# Fitting a nanobody to a ribonuclease Z domain protein

The target, a ribonuclease Z domain protein from Porphyromonas: MIERHIDRASCDFYQVPRSYYVALREGADFTTEEGQVIPNHRLTRQGRKARSYAYCSDTAYAPSLVPLIQGVDLLYHEATFSRERSERAKVTAHSTAEQAALIAQASGVGRLLIGHYSARYLDATPLLREAQEVFPETLASDEGMIIDL

The starting binder, a 124-residue nanobody: QVKLEESGGGSVQTGGSLRLTCAASGRTISNFYMGWFRQAPGKEREFVSGISPKGRSTGYADSVKGRFTISRDNAKNTVDLQMNSLKPEDTAIYYCAAVDMRYIYDPDGDPFYWGQGTQVTVSS

Computed backbone of the complex, before any changes:
Amino acid sequence: MIERHIDRASCDFYQVPRSYYVALREGADFTTEEGQVIPNHRLTRQGRKARSYAYCSDTAYAPSLVPLIQGVDLLYHEATFSRERSERAKVTAHSTAEQAALIAQASGVGRLLIGHYSARYLDATPLLREAQEVFPETLASDEGMIIDL
Amino acid sequence: QVKLEESGGGSVQTGGSLRLTCAASGRTISNFYMGWFRQAPGKEREFVSGISPKGRSTGYADSVKGRFTISRDNAKNTVDLQMNSLKPEDTAIYYCAAVDMRYIYDPDGDPFYWGQGTQVTVSS
């Protein structure tokens, strides 16, 4: 459901006091001191949810991140190694692609963008496939990539 | 219906003053909410000042309070913005805005009329 959001420019224009903003969010109209009724739809907007982004790099597998990034629209997470290199990831304080996807899955994010690949990989394809097995909404970062939120 | 023309813009040094006038034609504005917005290059248009139809209520953005004064003269069909103690951050195109209260209840219409704007440049 789309919630009402205060249109600050309109409220300032009509001199709506900030003490009235709660009533506006509940759908009330505003009556000015000169007796004009300003309909609620002139003072509020039905907006989509705020877009959010989290950036997690240079980290070993850290489930403690989950509550901090819960529900963000886009998560960037490093995926330096594949899962068969999990011990290497641990000792170097990095993550596998599977671990990045487990964080995304547990956090309920919209999409996962992986990056920070080890030079040992020719391209991101095996890491991307590994992450997608856990979290299908995974993208592999690439130079110049643009993501619309 | 209503046509708004801004005047009084120009270049001034920091600490200077300018008076902007919005002259309305086509309709009397005595039942209109009137105001000023501004837009600096690369930024969104922002509210500056507003005035109720009878002039009993005025509002100002925090950034201009105490420096700018809005007034209206319904007999002359004008709205003025006196701008004192100008700062470089006041540099922008200033737009007159008007809302015809007869159409405020239209569920889908945009009730705003806009002028074409006047440039204000404040140099250090």
């Amino acid at each position: 459901m789309i919630e009402r959001h205060i249109d600050r420019a309109s409220c300032d224009f009509y001199q709506v006091p900030r003490s009235y903003y709660v009533a506006l969010r509940e759908g009330a109209d505003f009556t000015t001191e000169e007796g004009q009724v300003i309909p609620n739809h002139r003072l509020t907007r039905q907006g989509r949810k705020a877009r959010s982004y989290a950036y997690c790099s240079d980290t070993a597998y850290a489930p403690s991140l989950v509550p901090l990034i819960q529900g963000v629209d886009l998560l960037y997470h490093e995926a330096t190694f594949s899962r068969e290199r999990s011990e290497r990831a641990k000792v170097t304080a990095h993550s596998t692609a599977e671990q990045a996807a487990l964080i995304a899955q547990a956090s309920g994010v919209g999409r996962l963008l992986i990056g920070h690949y080890s030079a040992r990989y020719l391209d991101a394809t095996p890491l991307l496939r590994e992450a997608q097995e856990v979290f299908p909404e995974t993208l592999a970062s690439d130079e110049g990539m643009i993501i619309d939120l | 219906q209503v046509k708004l023309e801004e005047s009084g813009g120009g270049s001034v040094q920091t600490g200077g003053s300018l008076r902007l006038t919005c002259a309305a034609s086509g309709r009397t504005i005595s039942n209109f909410y009137m105001g000023w917005f501004r837009q600096a290059p690369g930024k969104e248009r922002e509210f500056v000042s507003g005035i109720s139809p009878k002039g009993r209520s005025t509002g100002y953005a925090d950034s201009v309070k105490g420096r700018f004064t809005i007034s209206r003269d319904n007999a002359k069909n004008t709205v003025d913005l006196q701008m004192n103690s100008l700062k470089p951050e006041d540099t922008a195109i200033y737009y007159c805005a008007a809302v015809d209260m007869r159409y405020i209840y239209d569920p889908d219409g945009d009730p705003f009329y806009w002028g074409q704007g006047t440039q204000v440049t404040v140099s250090s």

The site includes the target's helical residues D12, F13 and Y14, the neighboring Q15, and a stretch from T32 to R42 that passes through strands, loops and a helix. The nanobody meets it with its three binding loops, CDR1 to CDR3, and part of its framework. Residues are numbered sequentially along each chain, not by an antibody scheme.

Every structure here, and every gain, loss or tie, is computed rather than measured. Each variant is built from and compared with the best design so far, called the parent.

## CDR2 and the base of CDR3

Does pairing S57->Y with D106->N loosen the binder's hold? Yes, the predicted hold is weaker. In CDR2, S57 hydrogen-bonds to target Q15, whereas the larger tyrosine bonds to target E33 and rests against E33 and E34. Other contacts go, including the bond from binder K54's backbone to target E34. CDR3 position 106 keeps its backbone bond to target R42, so the tyrosine is the likelier cause, though neither edit is tested alone.

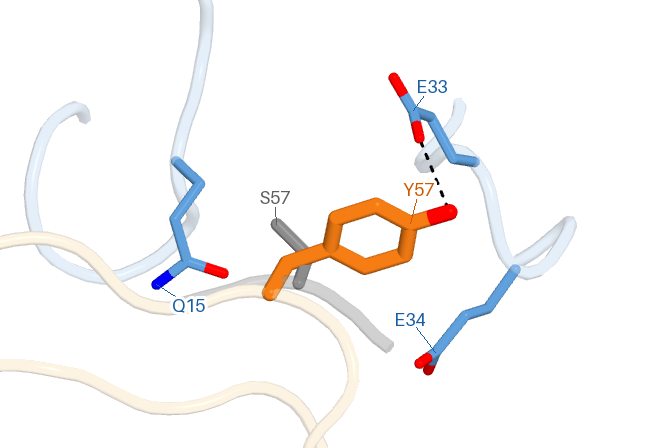
S57->Y near target Q15, E33 and E34, with the old side chain gray, the new one orange and target residues blue. The close-ups each come from a single predicted structure, whose polar contacts are dashed; some don't hold up in repeat predictions, and the text doesn't count them.

What do T58->I and V99->F do to target engagement? They probably make it far weaker. In the parent, T58 only grazes target Q15, while V99 in CDR3 nestles against target F13 and Y14. The variant cannot be placed reliably on the target. Phenylalanine may be too large for valine's space, but the two edits cannot be separated.

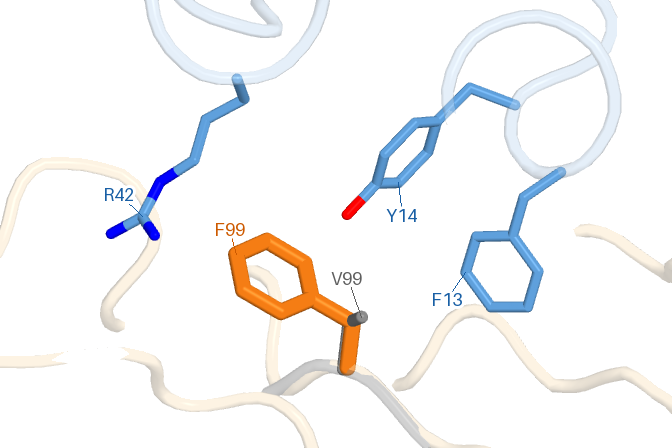
V99->F with target F13, Y14 and R42.

Is A97->E good or bad for binding? Bad: predicted binding drops sharply, with no dependable bound structure. A97 sits at the base of CDR3, just within reach of target F13. Glutamate plausibly pushes both bulk and charge into a hydrophobic spot.

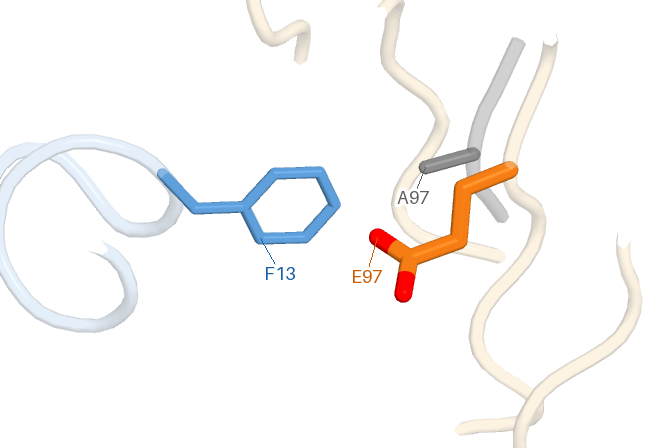
A97->E beside target F13.

## CDR3 along the target's V37 to R42

Do G55->A and I104->R reduce the hold? Yes, the modelled hold is reduced. Position 55 skims target E34 either way. I104 lies against target P39 and R42, and arginine gives up that packing, keeping only the backbone bond to R42. Binder D106 and G109 also lose their backbone bonds to that residue. Putting one positive charge beside another may unsettle the loop, although the alanine could contribute.

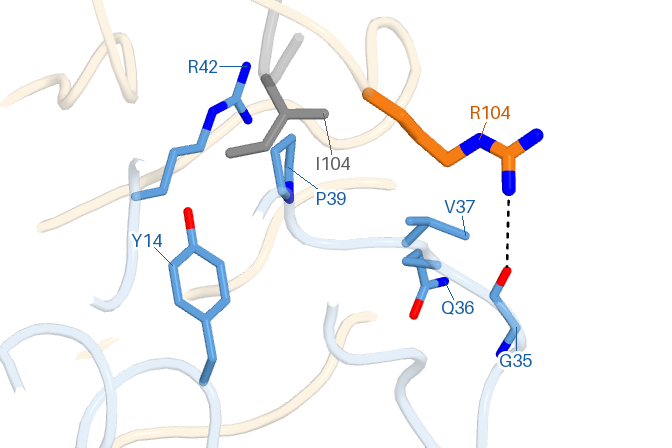
I104->R among target residues including V37, P39 and R42.

What would you predict for Y103->L with P107->W? Probably little change in engagement, so the parent stays. Position 103 bonds to target R42 through its backbone, which leucine can also do. Tryptophan turns proline's glancing touch on target H41 into real packing, and binder I104 reaches target Y14, yet the added contact brings no clear benefit.

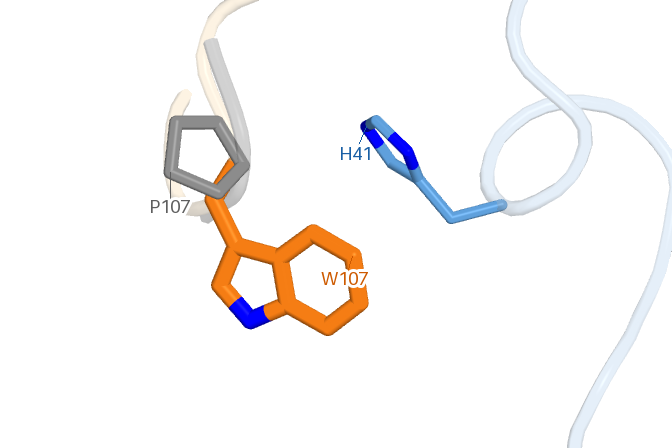
P107->W next to target H41.

Y105->L: good idea or bad? Neither, really: predicted binding holds steady, and the edit is not kept. Tyrosine covers target V37 and P39, while leucine retains only P39. An aromatic ring seems dispensable on this small hydrophobic patch.

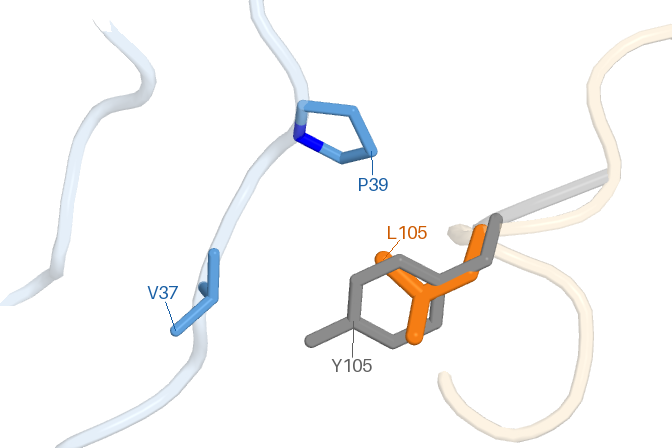
Y105->L with target V37 and P39.

Does combining G59->A with Y105->Q weaken the grip? Yes, the computed grip is weaker. Alanine makes fuller contact with target Q15, and glutamine stays on target P39 while trading packing against V37 for a hydrogen bond to its backbone. Elsewhere, binder I104 gains target Y14 and binder P53 loses target Q36. A polar amide may suit the patch poorly, or the added methyl may nudge CDR2.

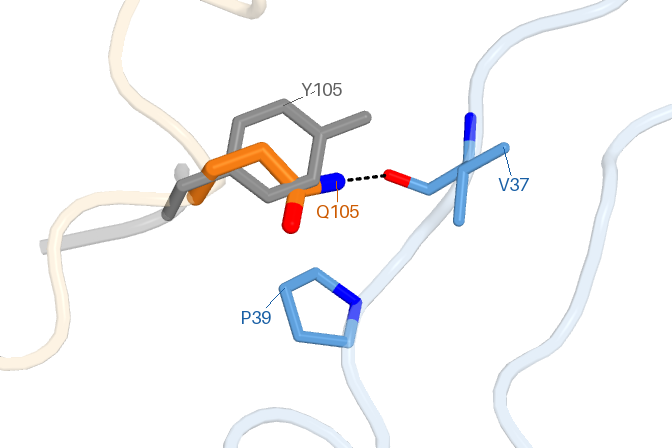
Y105->Q with target V37 and P39.

## CDR1 and CDR2 around the target's F13 and E34

How does engagement respond to Y33->W with D108->Y? It is probably stronger, and this variant becomes the parent. In CDR1, tryptophan keeps tyrosine's packing against target F13, Y14 and T32, lets go of target Q36, and hydrogen-bonds to the backbone of F13. A broad ring with an NH donor seems well suited to this aromatic patch. Position 108 goes from no lasting contact to brushing target R42, binder S52 settles against target E34, and binder M101 leaves target I38. The contacts point toward tryptophan, but the gain belongs to the pair.

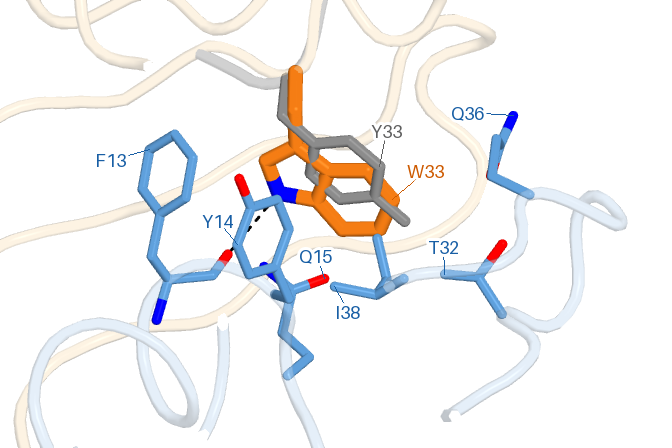
Y33->W among target residues including F13, Y14, T32 and Q36.

Does S52->R help or hurt? It hurts, as predicted binding falls. The small CDR2 serine hydrogen-bonds to target E34. Arginine forms a salt bridge there and stretches across target Q15 and T32. Despite further gains elsewhere, binder W33 loses its bond to target F13, binder K54 its bond to target E34, and binder P53 its contact with target Q36. Accommodating the long side chain appears to cost more than the salt bridge returns.

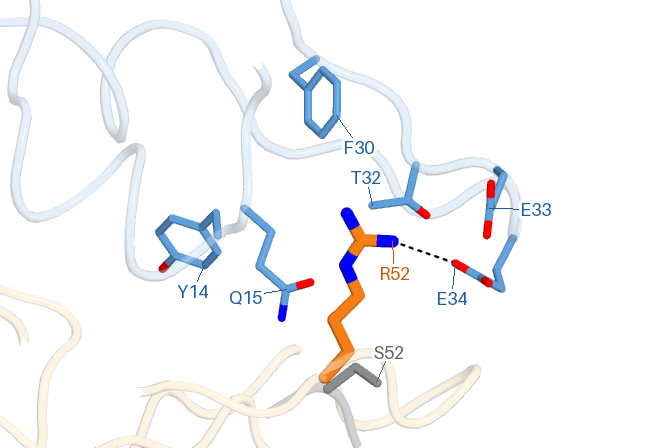
S52->R near target Q15, T32 and E34, with the old binder laid onto the new pose.

Does R56->N reduce the hold? No, the predicted hold is about the same, and the parent keeps arginine. Both residues lean on target E34 and bond to it through their backbones. Asparagine adds a side-chain hydrogen bond, so a positive charge looks optional here, even beside a glutamate.

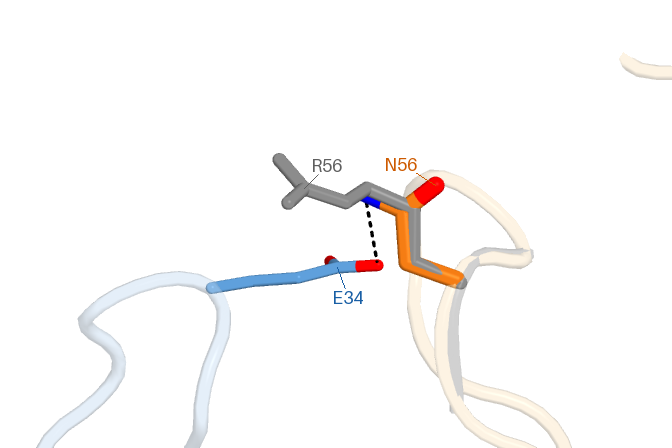
R56->N beside target E34, with the old binder overlaid on the new pose.

## CDR2 and CDR3 across the site

What follows from I51->F together with I104->P? Probably weaker engagement. Position 51 remains at the fringe of target Q15, but proline loses isoleucine's packing against target P39 and R42 and its backbone bond to R42. The binder shifts, and its W33 bonds to target Q36 instead of F13. Proline restricts the backbone and may distort CDR3, though the bulkier F51 could also matter.

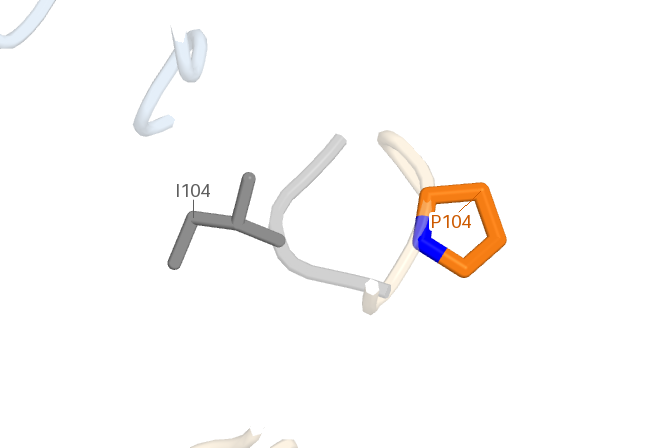
I104->P, with the old binder laid onto the new pose and no target residue close enough to draw.

P53->K: a good move or a bad one? A bad one, with lower predicted binding. Proline rests against target Q36, and lysine hydrogen-bonds to it instead, while binder G55 loses a backbone bond to target E34. Here proline's rigidity may be useful, keeping the CDR2 backbone aimed at the glutamate.

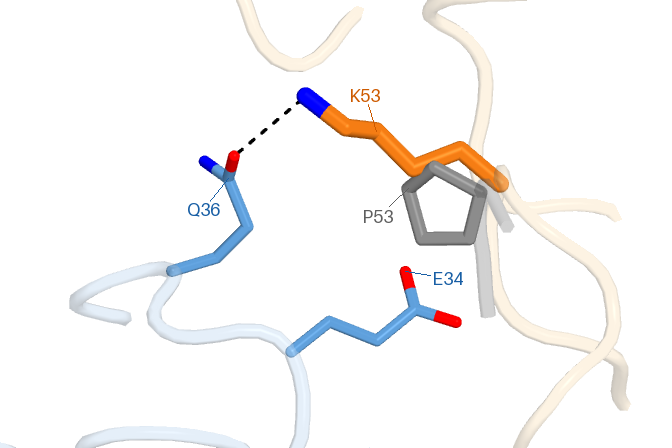
P53->K with target E34 and Q36.

Does V99->Y loosen the hold? Yes, the expected hold is far weaker. Valine sits against target F13, and with tyrosine no trustworthy bound arrangement emerges. Since this edit comes alone, it supports the earlier suspicion that position 99 has no room for an aromatic ring.

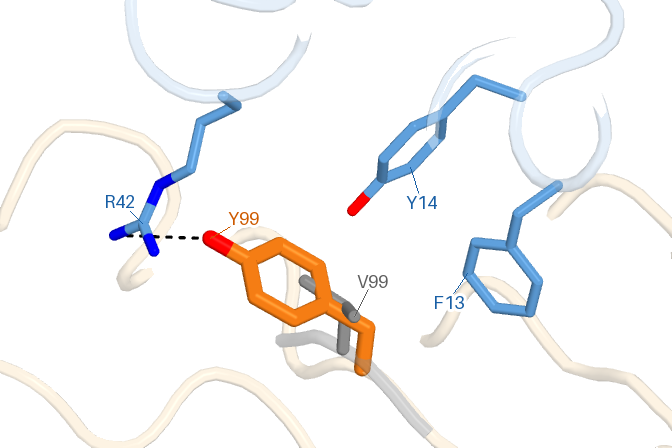
V99->Y with target F13, Y14 and R42.

What is the consequence of P111->L? Probably stronger engagement, and the edit joins W33 and Y108 in the parent. Both residues lie against target R42, and the only new contact is between binder I104 and target I38. Leucine may fit the nonpolar stem of that arginine better, or removing proline may let CDR3 settle closer.

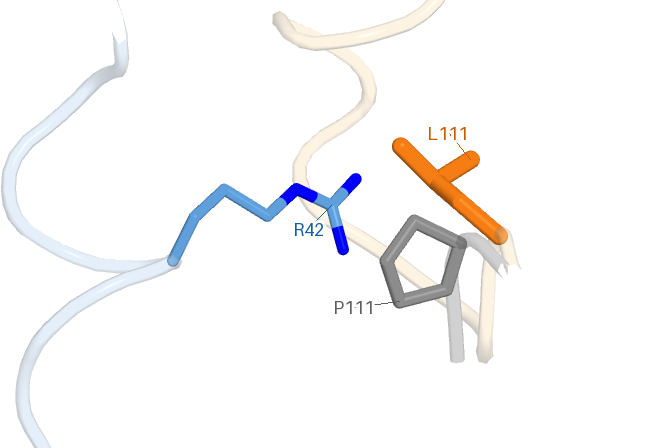
P111->L against target R42.

Are R56->Y and M101->Y good or bad for binding? Bad: predicted binding falls a long way. Position 56 keeps its contacts with target E34. In CDR3, M101 touches target Y14 and Q36, whereas tyrosine leaves Y14, spreads over target Q36, V37 and I38, and bonds to the V37 backbone. Binder W33 switches its hydrogen bond from target F13 to Q36, and binder S52 loses packing against target E34. A rigid ring in place of flexible methionine may displace its neighbors, but neither edit is isolated.

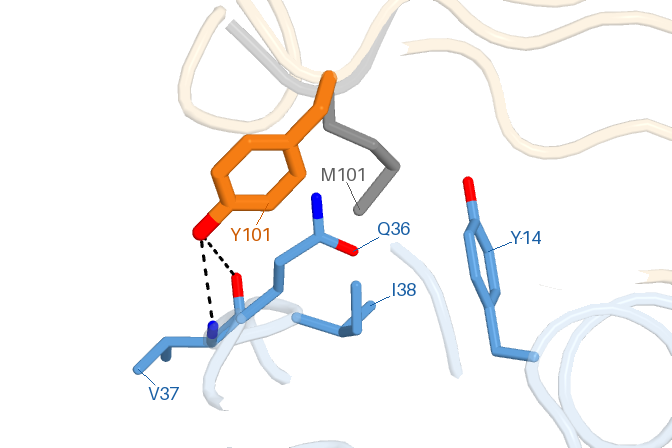
M101->Y with target Y14, Q36, V37 and I38.

Do P53->R and G55->D weaken the grip? Yes, the predicted grip is weaker. Like lysine before it, arginine exchanges packing against target Q36 for a hydrogen bond. Binder positions 54 and 55 lose their backbone bonds to target E34, and the backbone bond to target Q15 passes from binder G50 to S57. Losing proline could loosen the turn, and aspartate could repel the target's glutamate.

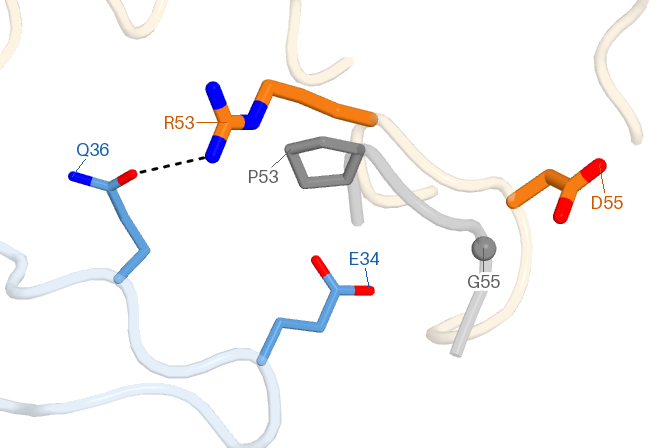
P53->R and G55->D near target E34 and Q36.

What would you expect from Y105->R? Probably stronger engagement, and the edit is kept. Arginine lies across target V37 and P39 just as tyrosine does, presumably using the hydrocarbon part of its side chain. These unchanged contacts do not explain the gain.

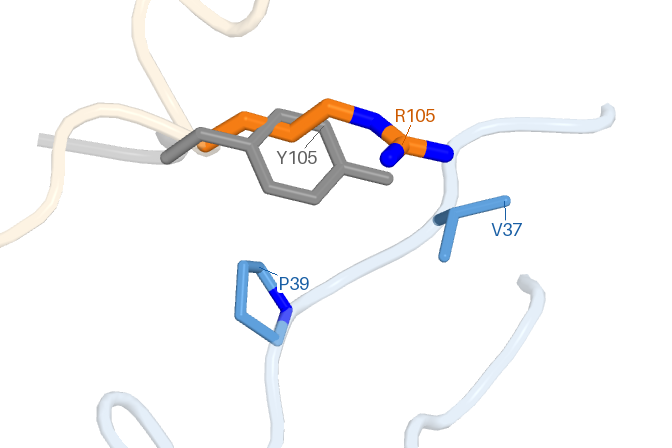
Y105->R with target V37 and P39.

## The whole interface

The best design carries Y33->W, Y105->R, D108->Y and P111->L. Its predicted binding is far better than the starting design's, with moderate confidence in the modelled interface.

Its sequence: QVKLEESGGGSVQTGGSLRLTCAASGRTISNFWMGWFRQAPGKEREFVSGISPKGRSTGYADSVKGRFTISRDNAKNTVDLQMNSLKPEDTAIYYCAAVDMRYIRDPYGDLFYWGQGTQVTVSS

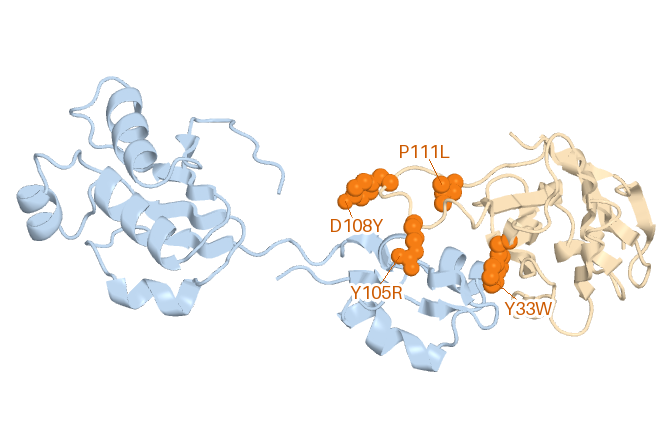
The final complex, with the target pale blue, the binder pale orange and side chains that differ from the start as orange spheres.

Around target F13 and Y14, the predictions favor a closely fitted hydrophobic surface, supplied by binder W33, F37, F47, V99, M101 and F112. A large aromatic suits position 33, though tryptophan is only tested alongside Y108. Positions 97 and 99 do best small and nonpolar, so avoid glutamate at the former and aromatic rings at the latter. Methionine looks safer than tyrosine at 101.

At target E34 and Q36, they favor a compact CDR2 turn, with serine at 52, proline at 53 and the backbone of 54 to 56 bonding to the glutamate. Long basic side chains at 52 or 53 fare worse, despite the negative charge nearby.

Along target V37 to R42, they favor binder isoleucine at 104, arginine at 105 and leucine at 111, with CDR3's backbone bonds to R42 intact. Arginine and proline at 104 both appear in variants predicted to bind worse. Across the site, be wary of edits that add a new contact while disturbing the backbone hydrogen bonds already in place.